An arginine sits in a loop of ubiquitin from Sulfolobaceae, offering a positive charge beside a patch of hydrophobic strand residues. This surface is the target, and the binder is an antibody Fv. No experiment stands behind what follows: every structure and every binding outcome is a computed prediction.

Target sequence: MVKVILRGPLSNTFGQSIFLINDDNLISVLKNFDKFGLIIDQGKVKPGYIVLVNGKDSRLLDTVTLGDSDVVEIIPINHGG

Starting design: VH: QVQLQESGPGLVKPSETLSLTCTVSGFSVRLYAWHWVRQAPGKGLEWLGVIYGSGTTVYNTPFTSRLTISVDTSKNQFSLKLSSVTAADTAVYYCARLTVLDDDHWGQGTLVTVSS VL: EIVLTQSPDFQSVTPKEKVTITCRASQSVDSHLHWYQQKPDQSPKLLIKHASELVSGIPSRFSGSGSGTDFTLTINSLEAEDAATYYCQQDYDMPWTFGQGTKLEIK

Co-folded model of the target and the binder:
């Protein structure tokens, strides 16, 4: 299970701040709870978010396989705008 | 192990730019998020901002016009510049890797005095 | 901006007593509330993360509780080395903020 931590307004929008997701691909993990397309568009993270994988900026990572000890954080950096 | 060390001038004149560097050993600065926090003498902790691996920065609201945080990956350092300083900017400045996944890492802190 | 208000600002306590420090957030931070200890002339030291997770190496006399807006740091059987200033900190929403601090002194 991958642990996904949502911050700020995202926690309110999705009803909880922590999700446990059984998937090994970052985009698939995010799509698991992103029912309204707020975070993911066409297989990519939308502007205005920082996504960390075990504290590392996902934009600097190659394709990663996720597992039981991995933590994904989603940080909105442009709340209302 | 991961170690952070602040360096820079301890005395800065009013209206000038406060400039500090944090040297990181044991980790690459390029991958993680890096924070600056300060503490005025006898006062509490104040978060200044963060830089992420992609180069994205977020600054605390009072500092958005004066603060620049940057990374030099070739030297494995990140830096703080605070322009137009006044006596209110006198503080101990800490660089930090703040992560809730494992232990925090803080520098020792460096006092910067803004004085004529 | 989320304001964290600690209580008390200052407390003088006898060794072996139980000490309780509270932190109240101006809006919900869920469990994204952390506690730091800072001794004079030292960097802050993380004690409790996510409201109640004791950091490795921190004595078990420290504990945290709460969620949402009301949080408590508890020190069971206070020791002389616990004289310090304690801060709560939230990383729920930007900007990250700290409480004003609670200074503990030992009588």
């Amino acid at each position: 299970m991958v642990k996904v931590i949502l911050r700020g307004p995202l926690s309110n929008t999705f009803g909880q701040s922590i999700f446990l997701i059984n998937d090994d691909n970052l985009i698939s993990v995010l799509k698991n709870f992103d029912k309204f397309g707020l975070i993911i568009d066409q297989g990519k993270v939308k502007p205005g978010y920082i996504v960390l994988v075990n504290g590392k900026d996902s934009r600097l990572l190659d394709t990663v396989t996720l597992g039981d000890s991995d933590v994904v954080e989603i940080i909105p950096i442009n709340h209302g705008g | 192990q991961v170690q952070l060390q602040e360096s820079g001038p301890g005395l800065v004149k009013p209206s000038e730019t406060l400039s500090l560097t944090c040297t990181v050993s044991g980790f690459s600065v390029r991958l993680y998020a890096w924070h600056w926090v300060r503490q005025a003498p006898g006062k509490g902790l104040e978060w200044l901002g963060v830089i992420y691996g992609s180069g994205t920065t977020v600054y605390n609201t009072p500092f958005t016009s004066r603060l620049t945080i940057s990374v030099d990956t070739s030297k494995n350092q990140f830096s703080l510049k605070l322009s137009s300083v006044t006596a209110a900017d006198t503080a101990v400045y800490y660089c930090a890797r703040l992560t809730v996944l494992d232990d925090d890492h803080w520098g020792q802190g460096t006092l910067v005095t803004v004085s004529s | 901006e989320i304001v964290l208000t600690q209580s008390p600002d200052f407390q003088s306590v006898t060794p072996k007593e139980k000490v309780t420090i509270t932190c109240r957030a101006s809006q919900s931070v869920d469990s994204h509330l952390h506690w730091y200890q800072q001794k004079p002339d030292q960097s802050p030291k993380l004690l409790i993360k996510h409201a109640s997770e004791l950091v490795s190496g921190i004595p078990s006399r420290f504990s945290g509780s709460g969620s949402g807006t009301d949080f408590t740091l508890t020190i069971n059987s206070l020791e002389a080395e616990d004289a310090a200033t304690y801060y709560c900190q939230q990383d729920y929403d930007m900007p990250w903020t700290f409480g004003q601090g609670t200074k503990l002194e030992i009588k």

Binder residues carry H: for the heavy chain or L: for the light chain, and target residues have no prefix. Numbering runs sequentially along each chain. Each mutant is made from, and compared with, the best design so far, called the working design.

Problem: Is binding to the target enhanced by H:Y52->F, in CDR-H2?

Solution: No, predicted binding is essentially unaltered. The tyrosine lies against the hydrophobic strand residues I50, L52 and I75. Phenylalanine keeps I50 and I75 but slips away from L52. The ring appears to do the useful work, with little help from the hydroxyl. The working design keeps its tyrosine.

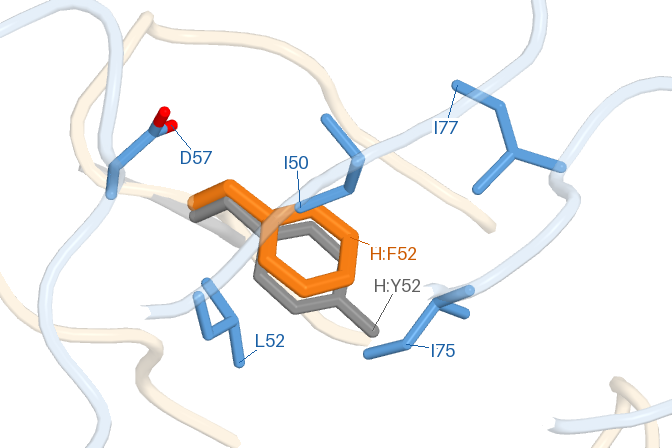
H:Y52->F is shown with the old side chain in gray, the new one in orange, and target residues including I50, L52 and I75 in blue. Here and below, any dashes link polar atoms that lie close in one sampled model; the description keeps to bonds found in a majority of the models.

Problem: L:D91->E, in CDR-L3: good idea or bad idea for binding?

Solution: Neither, really, as modelled binding holds steady. The aspartate forms a salt bridge with R7 and also hydrogen bonds to it through the binder backbone. The longer glutamate keeps the salt bridge and loses the backbone bond, while L:H32 picks up a hydrogen bond to R7. The trade seems even, and the mutation is not kept.

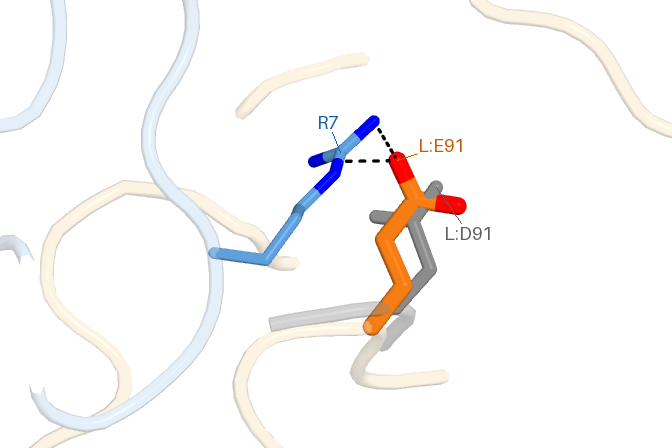
L:D91->E is shown beside target R7.

Problem: What happens to binding with H:Y32->R, in CDR-H1?

Solution: It likely goes down. The tyrosine rests on the target loop at G55 and K56. Arginine keeps only G55, and neighbouring H:L31 loses its backbone-to-backbone hydrogen bond with D57. A flexible, positive side chain plausibly sits less comfortably beside K56 than a flat ring does. The tyrosine stays.

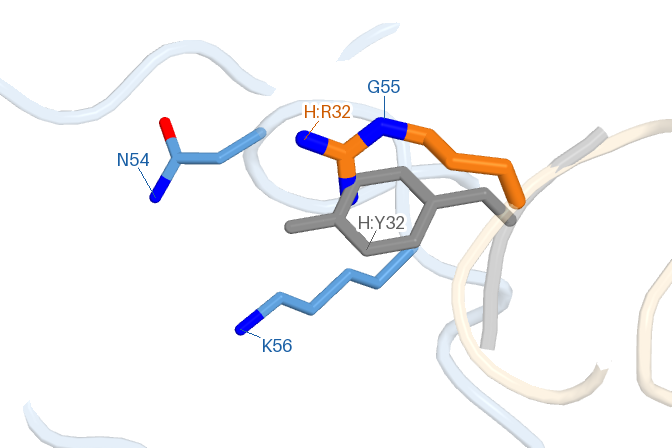
H:Y32->R is shown with target N54, G55 and K56.

Problem: After H:L101->I, in CDR-H3, does the binder attach to the target better than before?

Solution: No, it is predicted to attach about as before. Either isomer lies against N54 and V71, so this spot seems tolerant of where the side chain branches. Elsewhere, hydrogen bonds from the L:D91 backbone to R7 and from L:D93 to target H79 disappear at no evident cost. Leucine is retained.

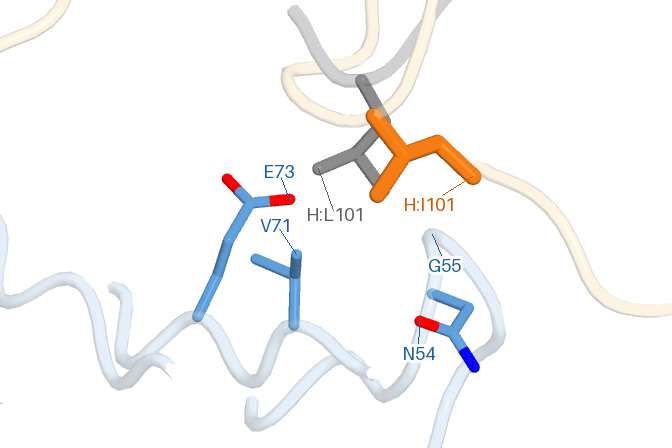
H:L101->I is shown with target N54, G55, V71 and E73.

Problem: Would a mutant with H:Y32->Q in CDR-H1 and H:S54->R in CDR-H2 outcompete the working design for the target?

Solution: No, it is predicted to lose by a wide margin. In the working design, H:Y32 covers G55 and K56, and H:S54 hydrogen bonds to D57 through both backbone and side chain. The mutant cannot be placed reliably on the target, so its contacts are unknown. Arginine might look like a natural partner for D57, but its effect cannot be separated from the glutamine's. Both are dropped.

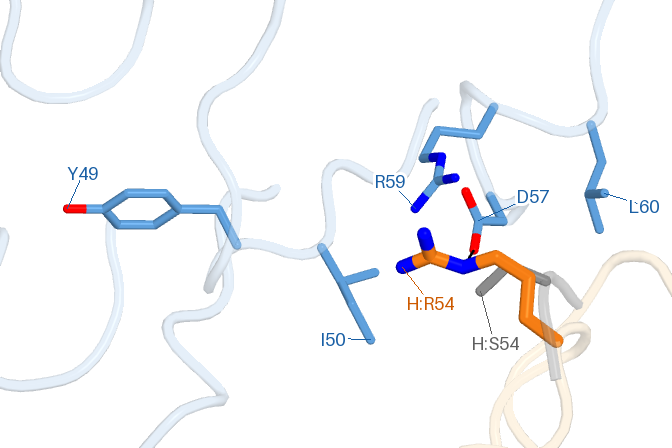
H:S54->R is shown with target residues including I50, D57 and R59.

Problem: Is binding enhanced by L:D93->Q, in CDR-L3?

Solution: No, it is computed to be essentially unaltered. The aspartate touches G8 and hydrogen bonds to target H79, whereas glutamine makes no lasting contact. Those interactions therefore seem to contribute little. The working design is unchanged.

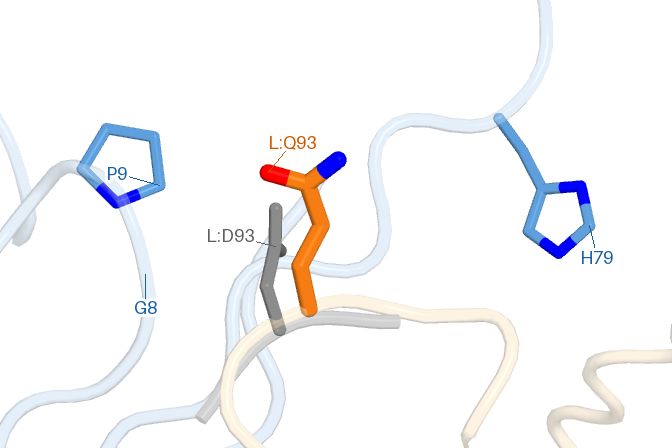
L:D93->Q is shown with target G8, P9 and H79.

Problem: H:G55->E in CDR-H2 together with L:D30->S in CDR-L1: good idea or bad idea?

Solution: Neither, as predicted affinity holds steady. Heavy position 55 has no persistent target contact as glycine or glutamate. L:D30 hydrogen bonds to S11 and S17, while serine reaches only S17, and the bond from L:D93 to target H79 also goes. This polar region seems forgiving. Neither mutation is carried forward.

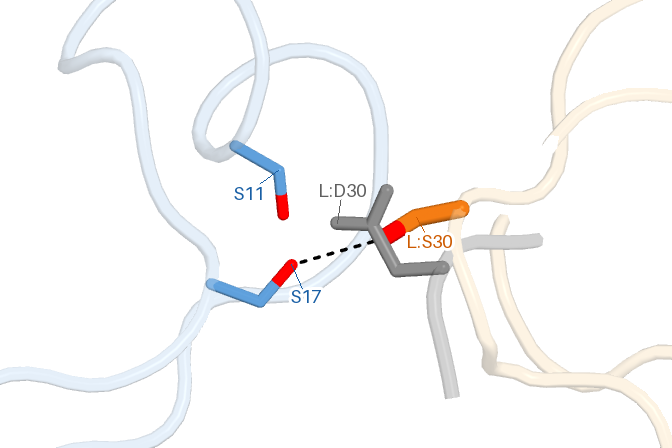
L:D30->S is shown with target S11 and S17.

Problem: What happens to binding with L:Y92->L, in CDR-L3?

Solution: It likely goes up. Leucine preserves the backbone-to-backbone hydrogen bond with G8, but gives up the tyrosine's side-chain bond to G8 and its packing against G8 and S11. L:D93 also lets go of target H79. The gains lie elsewhere: H:V100 meets V71, and L:H32 hydrogen bonds to S17 and leans on I18. A smaller side chain may let neighbouring loops settle closer. This mutant becomes the working design.

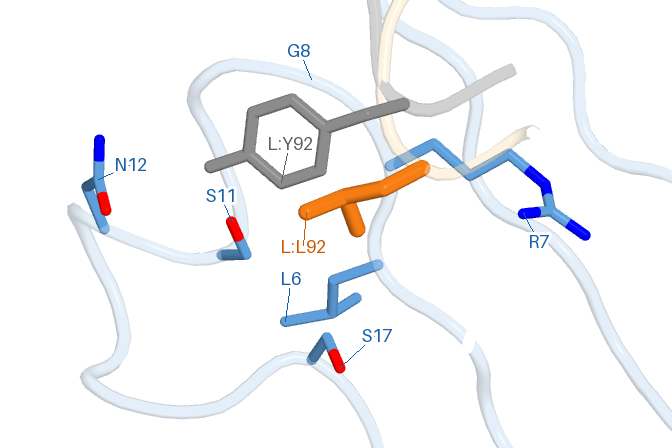
L:Y92->L is shown with target residues including G8, S11 and S17.

Problem: With L:L92 in place, does H:Y52->F make the binder attach better?

Solution: No, the modelled attachment is about as before. This time phenylalanine keeps all of the tyrosine's packing against I50, L52 and I75. The hydroxyl again looks dispensable on this nonpolar patch, but removing it brings no advantage, so tyrosine stays.

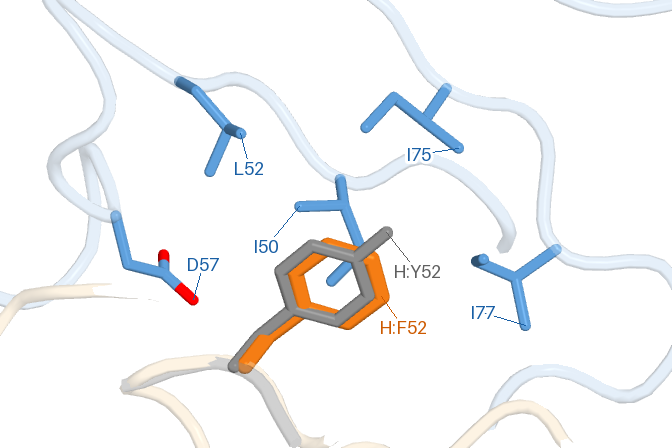
H:Y52->F is shown with target residues including I50, L52 and I75.

Problem: Would a mutant with H:V58->H in CDR-H2 and H:L101->I in CDR-H3 outcompete the working design?

Solution: No, it would be expected to lose. H:V58 only grazes I77, and histidine grazes N78 instead. Isoleucine keeps the leucine's contact with N54 and adds V71. These contacts do not explain the decline. The isoleucine made little difference alone in an earlier background, which casts suspicion on the histidine without isolating it. Neither is kept.

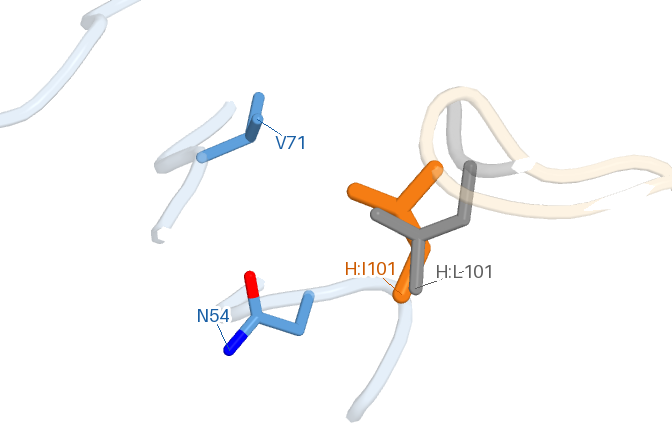
H:L101->I is shown with target N54 and V71.

Problem: Is binding enhanced by combining H:Y32->K and H:S54->G?

Solution: No, predicted binding is greatly diminished. Lysine still lies along G55 and K56, and even adds a hydrogen bond to the backbone of N54. Glycine keeps the backbone bond to D57 but has no hydroxyl to offer its carboxylate. The missing hydroxyl, a positive charge beside K56, or both may be responsible. The pair is discarded.

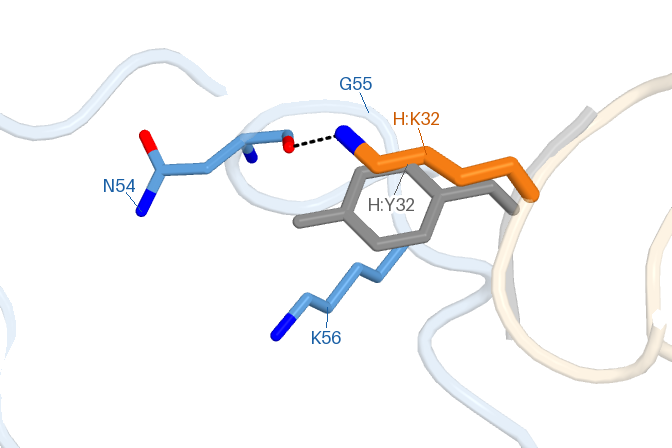
H:Y32->K is shown with target N54, G55 and K56.

Problem: H:A33->S, in CDR-H1: good idea or bad idea for binding?

Solution: Good idea, as predicted affinity rises. Alanine just brushes G55, and serine brushes both G55 and L52, while nearby H:L31 gains packing against L61. The serine shows no hydrogen bond to the target, so the benefit may come from a subtle adjustment of the loop. H:S33 joins the working design.

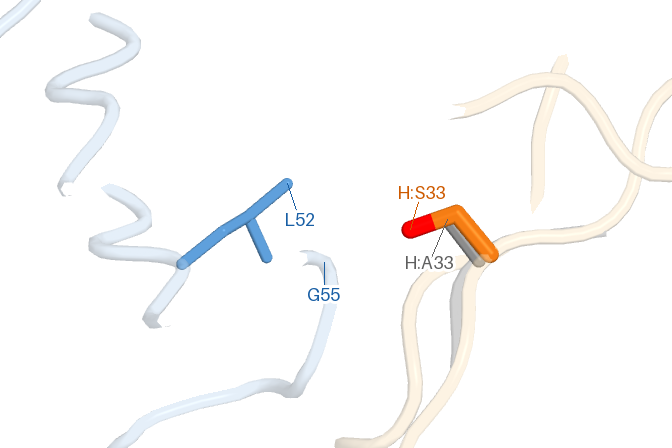
H:A33->S is shown with target L52 and G55.

Problem: What happens to binding with H:V100->Y and H:D103->L, both in CDR-H3?

Solution: It likely goes up. Valine reaches V71 and E73, and tyrosine extends that coverage across the strands to K3 and I5. Heavy position 103 has no stable target contact before or after. Elsewhere, H:T99 settles on G55 and L:D30 bonds to the backbone of S17, while H:L101 leaves N54. A broad ring plausibly suits this sheet surface, though the paired change leaves the credit unassigned. Both mutations enter the working design.

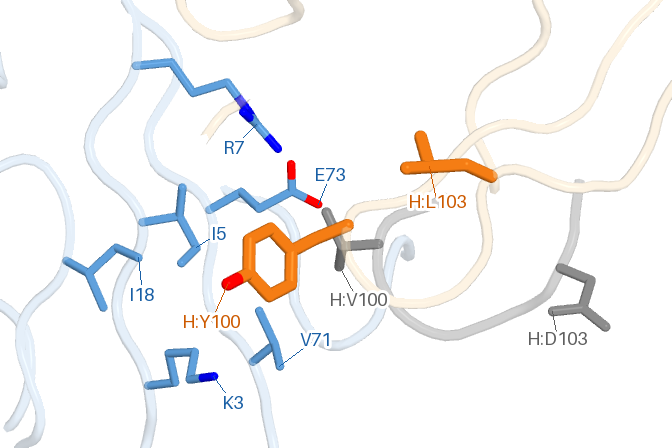
H:V100->Y and H:D103->L are shown with target residues including K3, I5, V71 and E73.

Problem: After H:Y100->F, does the binder attach better than before?

Solution: No, it is expected to attach about as well. Phenylalanine holds none of the tyrosine's contacts with K3, I5, V71 and E73 consistently, and H:T99 leaves G55. Meanwhile H:L101 regains N54, and L:H32 touches I5 and hydrogen bonds to R7. These gains may compensate, since the contacts at heavy position 100 alone do not explain the tie. Tyrosine stays.

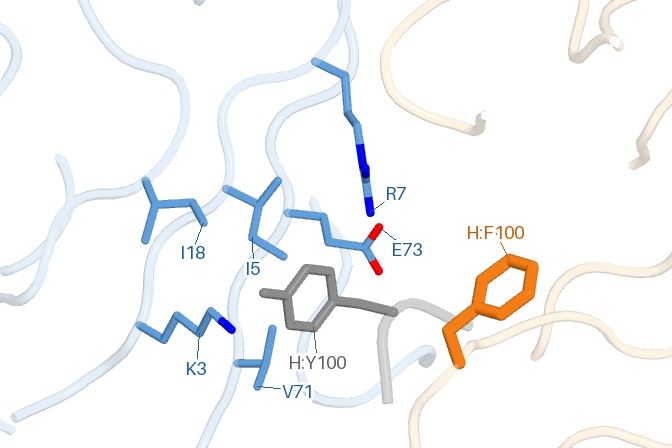
H:Y100->F is shown with target residues including K3, I5, V71 and E73.

Problem: Would the H:Y100->T mutant outcompete the working design?

Solution: No, the prediction is that it would lose. In place of the tyrosine's broad packing, threonine only skims R7, V71 and E73. As with phenylalanine, H:T99 leaves G55, H:L101 regains N54 and L:H32 bonds to R7, but L:H32 gains no contact with I5. A large aromatic residue seems to serve better here than a small polar one. Threonine is not kept.

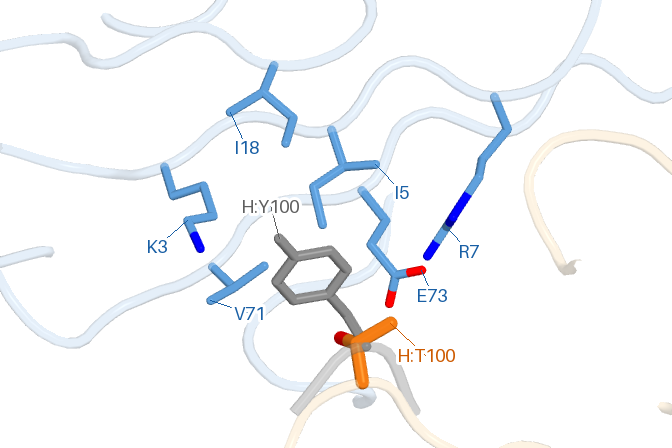
H:Y100->T is shown with target residues including R7, V71 and E73.

Problem: Is binding enhanced by H:S33->K, in CDR-H1?

Solution: No, it is predicted to be sharply diminished. Serine sits lightly against L52 and G55, whereas the lysine mutant yields no trustworthy bound structure. A spot that accepts alanine and serine probably lacks room for a long, charged side chain. Serine is retained.

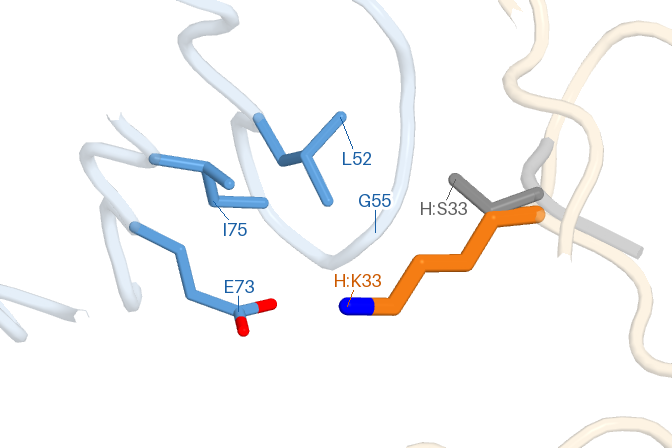
H:S33->K is overlaid on the earlier design's pose, with target L52, G55, E73 and I75.

Problem: H:L31->Y in CDR-H1 together with L:D91->Y in CDR-L3: good idea or bad idea?

Solution: Bad idea, as computed binding drops steeply. H:L31 nestles against K56 and L60 and shares a backbone hydrogen bond with D57, while L:D91 pairs with R7. The mutant's position on the target is too uncertain to read contacts from. Tyrosine cannot supply the salt bridge and may be too bulky at heavy position 31, but neither effect is isolated. Both mutations are dropped.

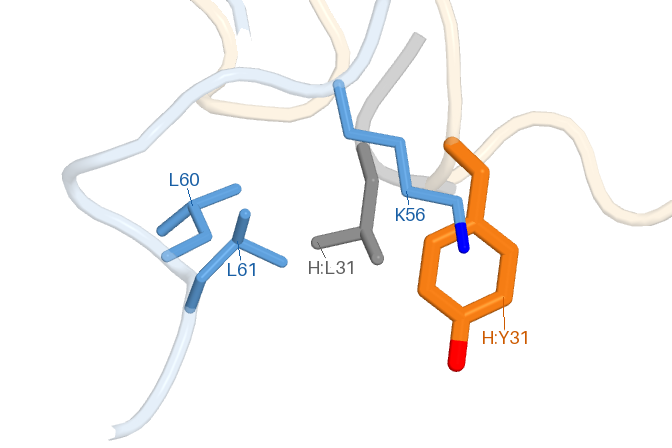
H:L31->Y is overlaid on the earlier design's pose, with target K56, L60 and L61.

Problem: What happens to binding with H:S54->G in CDR-H2 and L:L92->T in CDR-L3?

Solution: It likely goes down a long way. Both positions keep their backbone bonds, to D57 and G8 respectively, but the serine's side-chain bond to D57 is gone. H:V58 gains I77, H:L101 gains N54, and L:D30 trades the S17 backbone for S11, while H:T99 loses G55 and L:H32 loses its bond to S17. Both mutants containing H:G54 fare very poorly, which points to the hydroxyl, although that mutation is never tested alone. The working design stands.

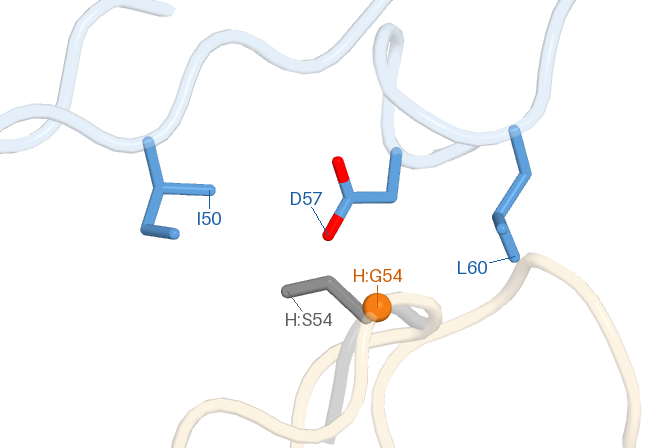
H:S54->G is shown with target I50, D57 and L60.

The best design overall carries L:Y92->L, H:A33->S, H:V100->Y and H:D103->L. It is predicted to bind far better than the starting design, and its interface is modelled with confidence.

Final design: VH: QVQLQESGPGLVKPSETLSLTCTVSGFSVRLYSWHWVRQAPGKGLEWLGVIYGSGTTVYNTPFTSRLTISVDTSKNQFSLKLSSVTAADTAVYYCARLTYLDLDHWGQGTLVTVSS VL: EIVLTQSPDFQSVTPKEKVTITCRASQSVDSHLHWYQQKPDQSPKLLIKHASELVSGIPSRFSGSGSGTDFTLTINSLEAEDAATYYCQQDLDMPWTFGQGTKLEIK

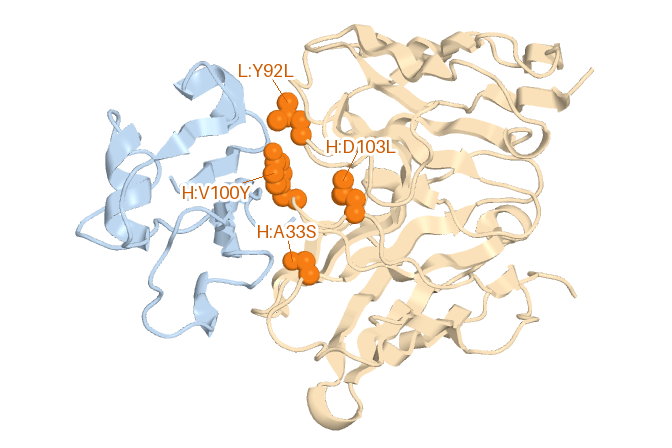
The whole final complex is shown with the target in pale blue, the binder in pale orange, and side chains that differ from the start as orange spheres.

On this target's strands, the predictions favor aromatic side chains: H:Y52 over I50, L52 and I75, and H:Y100 over K3, I5, V71 and E73, with an aliphatic residue at heavy position 101 beside V71. Phenylalanine is tolerated in place of either tyrosine. Around the loop from N54 to D57, they favor leucine at heavy position 31, tyrosine at 32, a small serine at 33, and probably a serine at 54 to hydrogen bond with D57.

On the light chain, the predictions favor leucine over tyrosine at 92, where the backbone bonds to G8, and accept either acidic residue at 91 opposite R7. L:H32 adds support at S17 and I18, while light positions 30 and 93 appear more forgiving. The changes to avoid are arginine at heavy position 32, lysine at 33 and threonine at 100. On the less certain evidence of paired mutations, it is also best to avoid removing the hydroxyl that meets D57 or the negative charge that meets R7.